Substitutions in a minibinder against holo-[acyl-carrier-protein] synthase

The target was holo-[acyl-carrier-protein] synthase from Heliobacteriaceae.

Target sequence: MDSMAVGCDIVEISRIREAAQRHPRFLRRVFSPAEIAECESRPNPWQSFAARFAAKEAVIKALPAGCSPALTEMEVLRDPAGKPQLFFTGAAAGLVEKSGWNGWSVSLSHDRDHAIATVIAWRTKREEAMRCDL

Starting binder: SSEEYERIVDETIEVLNEIERVYGVPKKDVAKAIRKAENSNFTLEQLKEYKEQVEIFRDVLSIGPESAEEMMKRLIN

Co-folded model of the target and the binder:
Amino acid sequence: MDSMAVGCDIVEISRIREAAQRHPRFLRRVFSPAEIAECESRPNPWQSFAARFAAKEAVIKALPAGCSPALTEMEVLRDPAGKPQLFFTGAAAGLVEKSGWNGWSVSLSHDRDHAIATVIAWRTKREEAMRCDL
Amino acid sequence: SSEEYERIVDETIEVLNEIERVYGVPKKDVAKAIRKAENSNFTLEQLKEYKEQVEIFRDVLSIGPESAEEMMKRLIN
Repeated sequence: MDSMAVGCDIVEISRIREAAQRHPRFLRRVFSPAEIAECESRPNPWQSFAARFAAKEAVIKALPAGCSPALTEMEVLRDPAGKPQLFFTGAAAGLVEKSGWNGWSVSLSHDRDHAIATVIAWRTKREEAMRCDL
Repeated sequence: SSEEYERIVDETIEVLNEIERVYGVPKKDVAKAIRKAENSNFTLEQLKEYKEQVEIFRDVLSIGPESAEEMMKRLIN
């Protein structure tokens, strides 16, 4: 019985910066307004954007096949203690709920050139989450 | 102008064909996006916005492909 899923992704920071420079609407099509405001408040915003992009990719890897929330509806925001948290908004909230995953954790890291994100999802014991034998 | 409009349609189709060829997006979905570029009665400004959306999709695919299916659905609706 699988009660946990993991997703991981690595993103080249310069690719995020270059896409945003190439297309004026890139950031708004990928990130929520709250994410943009938070990232732009940082001394190196491109590291912050790249880490959140990696987190969104990692979330999708942890979800079942065919479950792909919109990028702007998977929000990665820091709590008052500075710890990254995942929030699902709009249609993505319903998609994630239907997937059966009801707990999420995210960790972010970067070096000069790359950002990485790791996401763990879990579910409390439920029949629909383990339909394979049922 | 009419010539500018048709040039932007052609350029959009070129990016969509690249998306199919390089990133393996299903041919039927790419065909729907091409028909949308050709047949939606866009204003010039709307067509430019659609081209930008297609180009952003290509950039997202090159950075990380996990959102491809959802983004493609948005292009063809």

All structures and changes in binding described here came from computation, not experiment.

Step 1, Q53D in the binder's third helix, was predicted to boost binding. The glutamine had rested against target R29, whereas the aspartate formed salt bridges with both R29 and R25. A negative charge probably suited this arginine pair better than a neutral amide did. The design became the running best.

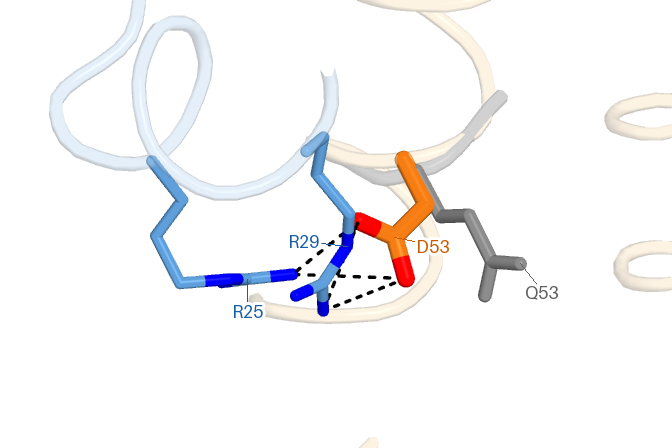
Binder substitution Q53D beside target R25 and R29, with the old side chain in gray, the new one in orange and target residues in blue. In every panel, a dashed line is a polar contact in that particular model; the discussion ignores those that don't recur across predictions.

Step 2 introduced E66R in the fourth helix, and the modelled interaction got stronger. Both side chains lay against target E57, I60 and K61, with a backbone hydrogen bond to E57. No salt bridge appeared, so the benefit may have come from removing a negative charge near E57. Binder E69 also gained a hydrogen bond to target S68, and M71 reached target R29. R66 was carried forward.

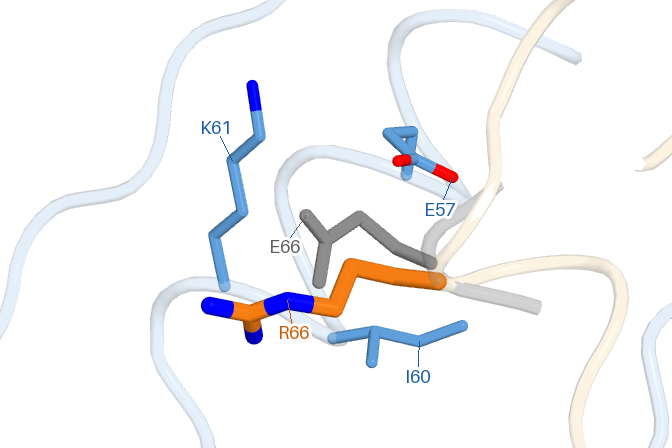
E66R with target E57, I60 and K61.

Step 3 combined E52L, D53G, I63L and E70D, a set expected to hurt binding badly. The binder could no longer be placed reliably on the target. E52 and D53 had formed salt bridges with target R25 and R29, respectively, so losing those charges was a plausible cause, though no single substitution could be blamed.

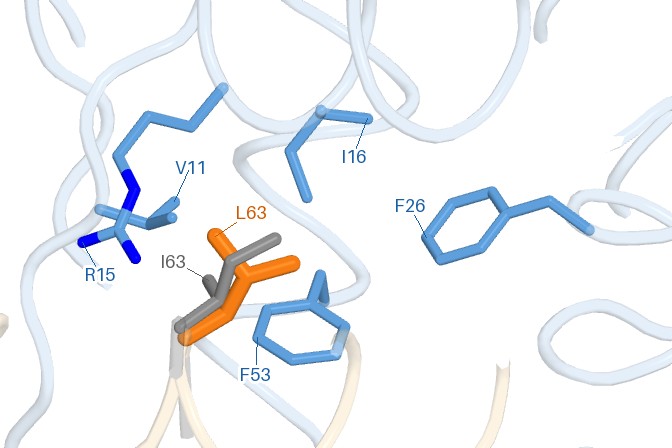
I63L with target V11, R15, I16, F26 and F53.

With K48R, E49R, D59V and E70A in step 4, the modelled interaction weakened. R49 kept contact with target R25 but could not preserve the glutamate's salt bridge. V59 gave up the aspartate's salt bridge to target R22 and hydrogen bond to H23. R48 made no lasting contact, and A70 shifted to target S68. Stripping acids from a face that met arginines probably contributed, and the set was discarded.

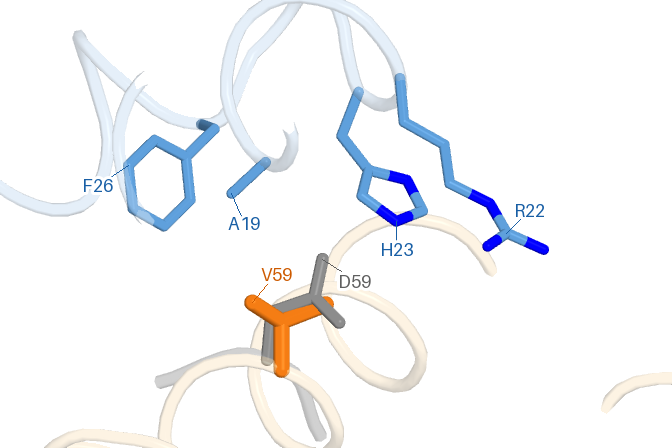
D59V with target A19, R22, H23 and F26.

Step 5, R35E in the second helix, left predicted binding about the same. Neither side chain stayed in contact with the target, which probably explained why reversing the charge mattered so little. R35 was retained.

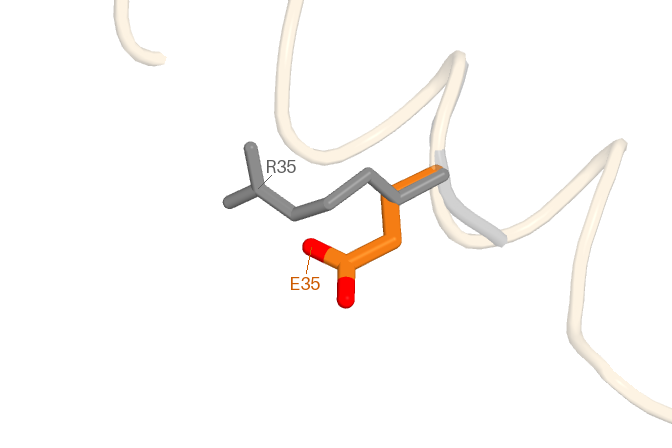
R35E, with no target residue near enough to draw.

Step 6 tried R21E in the first helix, with no appreciable predicted effect. This position also lay outside the interface before and after, and the running best stood.

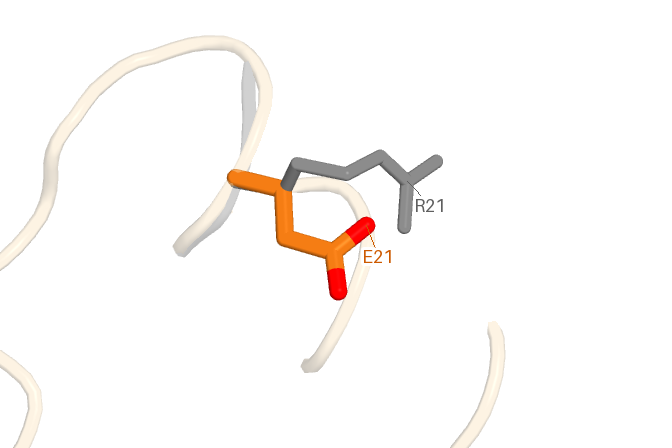
R21E, with no target residue within drawing range.

In step 7, S62V in the third helix was expected neither to help nor to hurt. Serine had hydrogen bonded to target R15, while valine only grazed it, so that bonding appeared dispensable. The substitution was not adopted at this step.

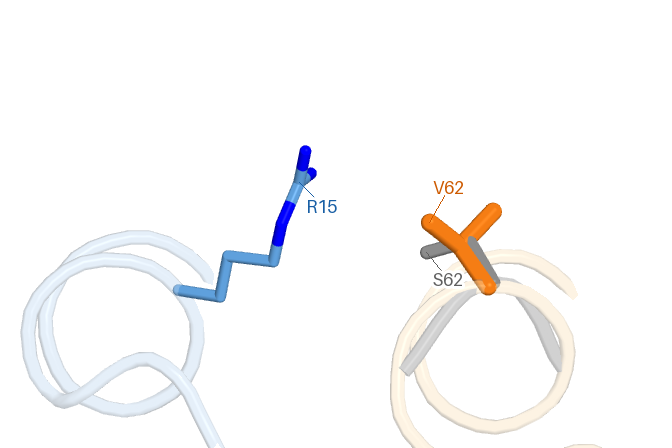
S62V beside target R15.

Step 8 brought together E55T, I56N, R66D and E70L, which were predicted to diminish binding sharply. No dependable bound arrangement emerged. I56 had nestled among target H23, R25, F26 and R29, where a small polar asparagine would likely fill the space poorly, and D66 restored an acid at the position facing target E57. Either could have contributed, and the set was dropped.

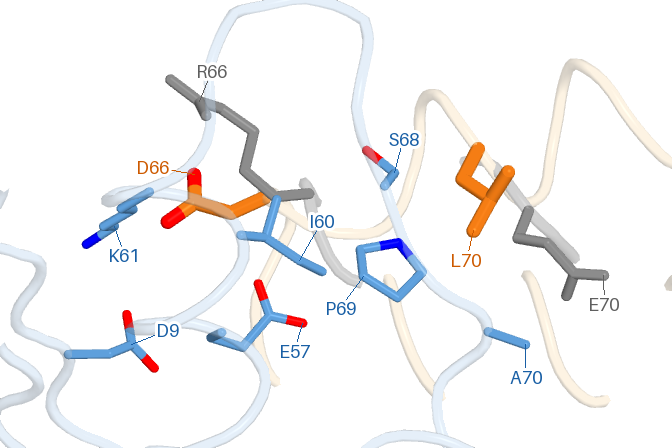
R66D and E70L with target E57, I60, K61 and S68 to A70.

Step 9 made E55M, S62Q, I63M and R66Q, and the modelled interaction got weaker. M55 still touched target H23, and M63 added F26 to the isoleucine's neighbors, target V11, R15, I16 and F53. Q62 touched target R15 without hydrogen bonding, and Q66 lost contact with target K61. These modest shifts did not clearly explain the decline, and none of the substitutions was kept.

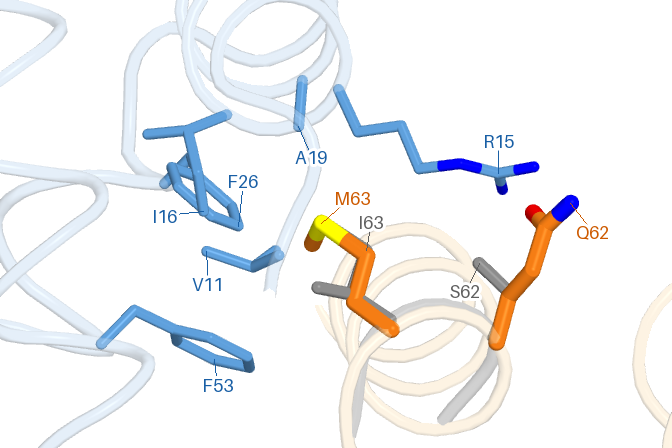
I63M and S62Q with target V11, R15, I16, F26 and F53.

R66H, in step 10, made no real difference to predicted binding. Histidine preserved the contacts with target E57, I60 and K61 and added a hydrogen bond to E57. Since histidine is mostly uncharged at neutral pH, the position apparently did not require a full positive charge. R66 stayed.

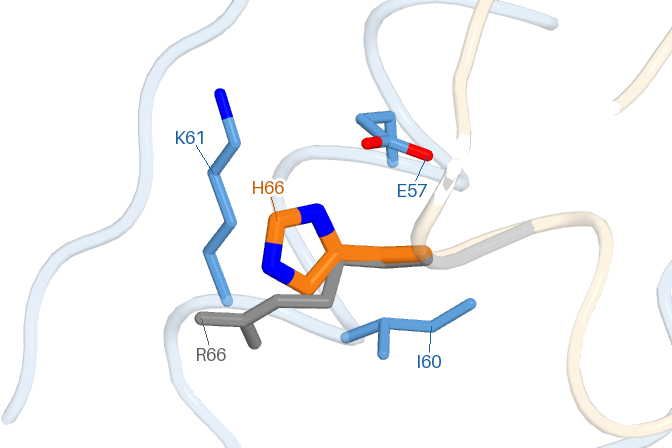
R66H with target E57, I60 and K61.

Step 11 placed E70F in the fourth helix, and the modelled interaction held steady. Like the glutamate, the aromatic ring leaned on target P69 and A70. This loop seemed to offer no reward for extra hydrophobic bulk, and the running best was unchanged.

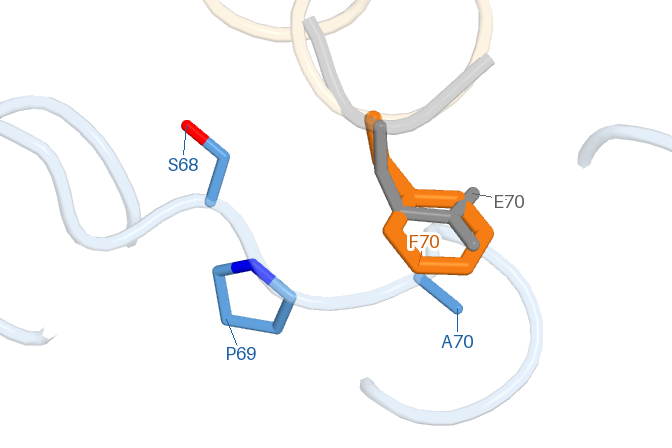
E70F beside target S68, P69 and A70.

In step 12, S67H in the same helix was expected to hurt severely. Serine had fitted against target F53 and L71 while hydrogen bonding to E57. Histidine additionally reached target K56 and I60, but the backbone hydrogen bonds from binder positions 66 and 67 to target E57 disappeared, as did binder E69's bond to target S68. The ring was probably too large to let the helix sit closely, so serine was retained.

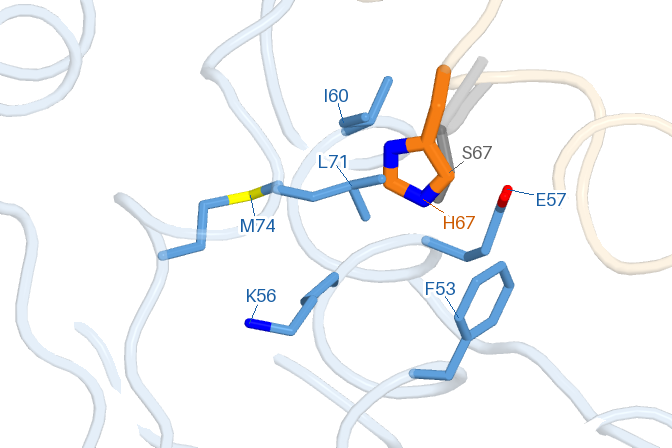
S67H among target F53, K56, E57, I60 and L71.

Step 13, E52V in the third helix, was predicted to diminish binding. Glutamate had lain along target H23 and R25, forming a salt bridge with R25 and a hydrogen bond to its backbone. The short, nonpolar valine hardly reached either residue, and binder D59 lost its hydrogen bond to target H23. This suggested that both length and charge mattered here, and E52 stayed.

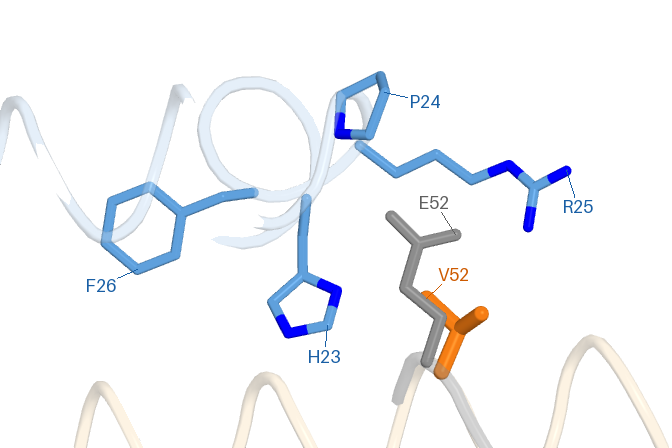
E52V with target H23, P24, R25 and F26.

Step 14 paired E3P with E70S, and the modelled interaction grew stronger. Position 3, in the first helix, had no stable target contact either way. S70 exchanged the glutamate's contacts with target P69 and A70 for contact with S68 and a hydrogen bond to the backbone of P69. That bond was a plausible source of the gain, although neither substitution was tested alone. Both entered the running best.

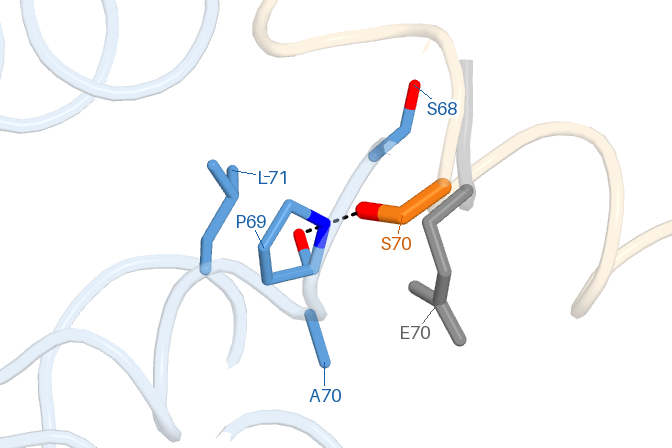
E70S with target S68, P69, A70 and L71.

In step 15, E38K, V60L, S62V and S67A together were expected to help. Valine at position 60 had touched only target F53, and the longer leucine also reached F26. A67 lost the serine's side-chain hydrogen bond to target E57 but kept the backbone one, along with contacts to F53 and L71. Binder S70 gained a hydrogen bond to the backbone of target L71. K38 lay outside the interface, and S62V had been neutral alone, so a better nonpolar fit at 60 and 67 was a reasonable but unproven explanation. The whole set was carried forward.

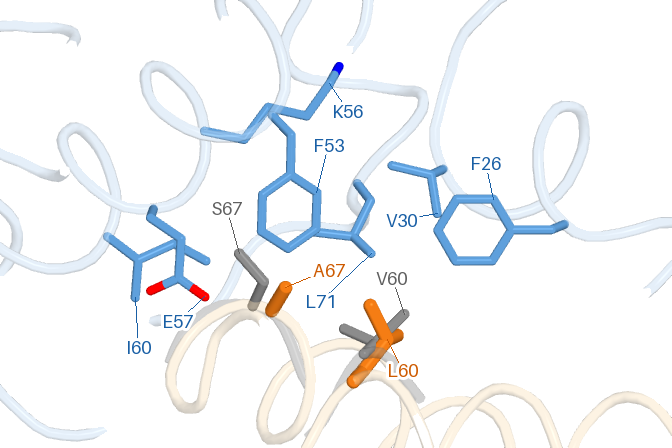
S67A and V60L with target F26, F53, E57 and L71.

Step 16, E55L with I63L, left the modelled interaction essentially unchanged. Position 55 only skimmed target H23 with either side chain. L63 kept the isoleucine's contacts with target R15 and F53 and added I16 and F26. Its tolerance here suggested that I63L had not been the main problem in step 3. The pair was not adopted.

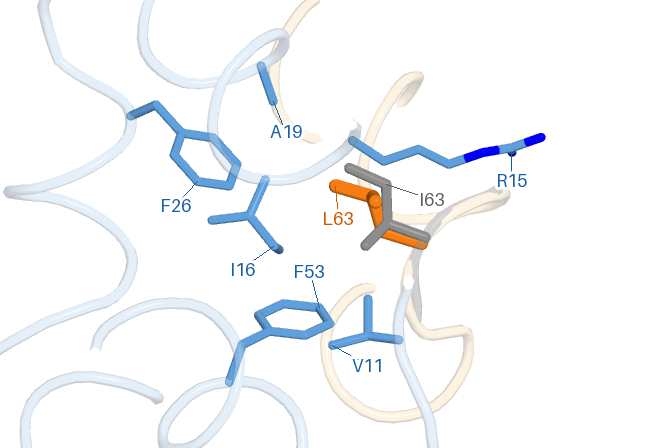
I63L with target R15, I16, F26 and F53.

For step 17, I56Q and L60Y were predicted to diminish binding greatly. Q56 lost the isoleucine's contact with target R25. Y60 kept target F26 but left F53 for V30 and L71, and binder D53 and M71 lost contact with target R29. A polar amide and a bulky phenol may have fitted poorly where compact hydrophobic side chains had sat, though their effects could not be separated. Both were discarded.

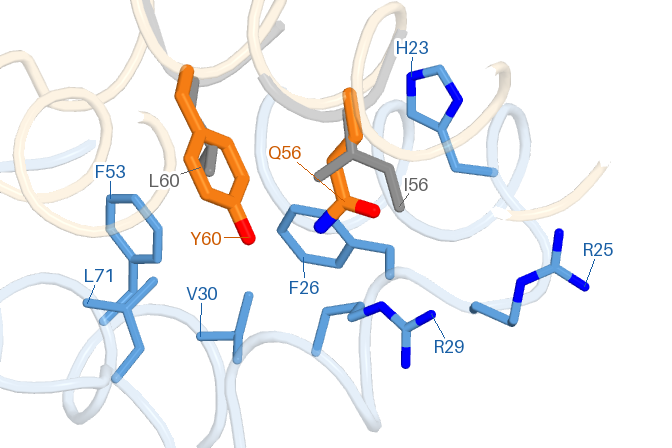
I56Q and L60Y with target R25, F26, R29, V30, F53 and L71.

With I56H and P65Y in step 18, the modelled interaction became far weaker, and no convincing placement of the binder was found. Histidine replaced the isoleucine that lay against target H23, R25, F26 and R29, while tyrosine replaced a fourth-helix proline that had just brushed target E57. Poor filling at 56 or altered helix geometry at 65 could have been responsible. The running best stood.

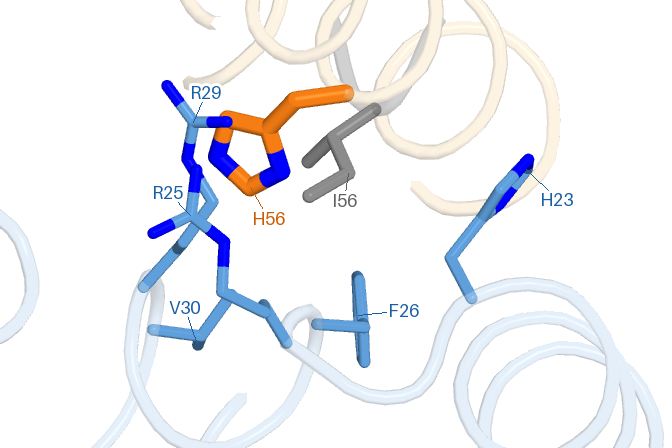
I56H with target H23, R25, F26, R29 and V30.

Step 19, R66K, was predicted to leave binding much as it was. Lysine reproduced the arginine's contacts with target E57, I60 and K61, although binder E69 and S70 lost their hydrogen bonds to target S68 and L71, respectively. The two basic side chains seemed largely interchangeable, and arginine remained.

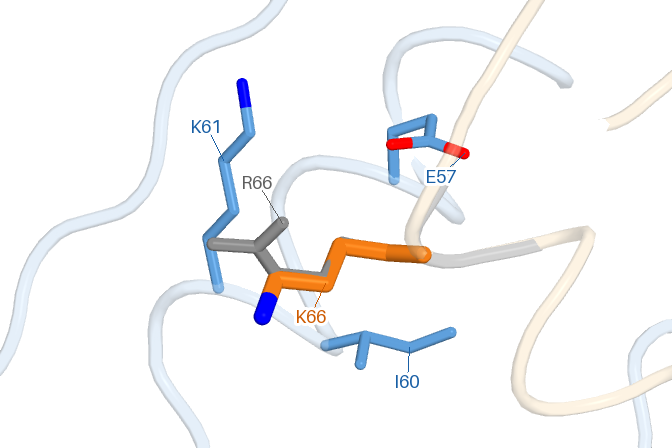
R66K with target E57, I60 and K61.

The best design overall was the one from step 15, carrying E3P, E38K, Q53D, V60L, S62V, E66R, S67A and E70S. It was predicted to bind far better than the starting binder, with a confidently modelled interface.

Final binder: SSPEYERIVDETIEVLNEIERVYGVPKKDVAKAIRKAKNSNFTLEQLKEYKEDVEIFRDLLVIGPRAAESMMKRLIN

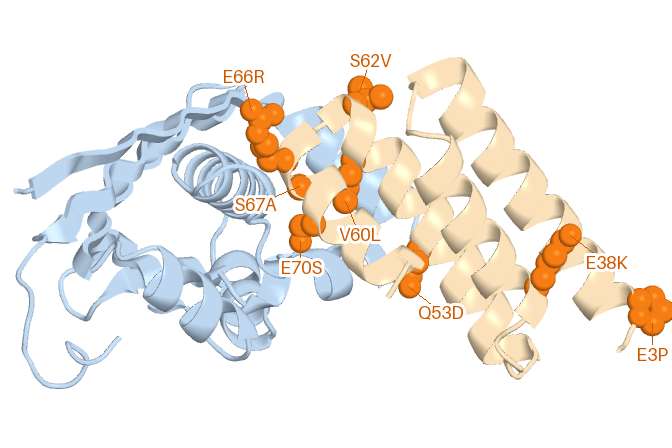
The final complex, with the target in pale blue, the binder in pale orange and side chains that differ from the start as orange spheres.

The predictions favored a third helix that presented acids to the target's arginines: binder E49, E52 and D53 toward target R25 and R29, and binder D59 toward target R22 and H23. The evidence was most direct at 52 and 53, which were changed alone. Alongside these acids, they favored aliphatic side chains, with binder I56 against target F26 and its neighbors, L60 against target F26 and F53, and isoleucine or leucine at 63 against target R15 and F53.

On the fourth helix, the predictions favored arginine, lysine or histidine at 66 near target E57, a small residue at 67 against target F53 and L71, and, more tentatively, serine at 70 to hydrogen bond with the backbone of target P69 and L71. They argued against bulk at 67, an acid at 66 and loss of the third helix's salt-bridging acids. Polar residues at 56 and tyrosine at 60 also looked best avoided, although these were tested only in combinations.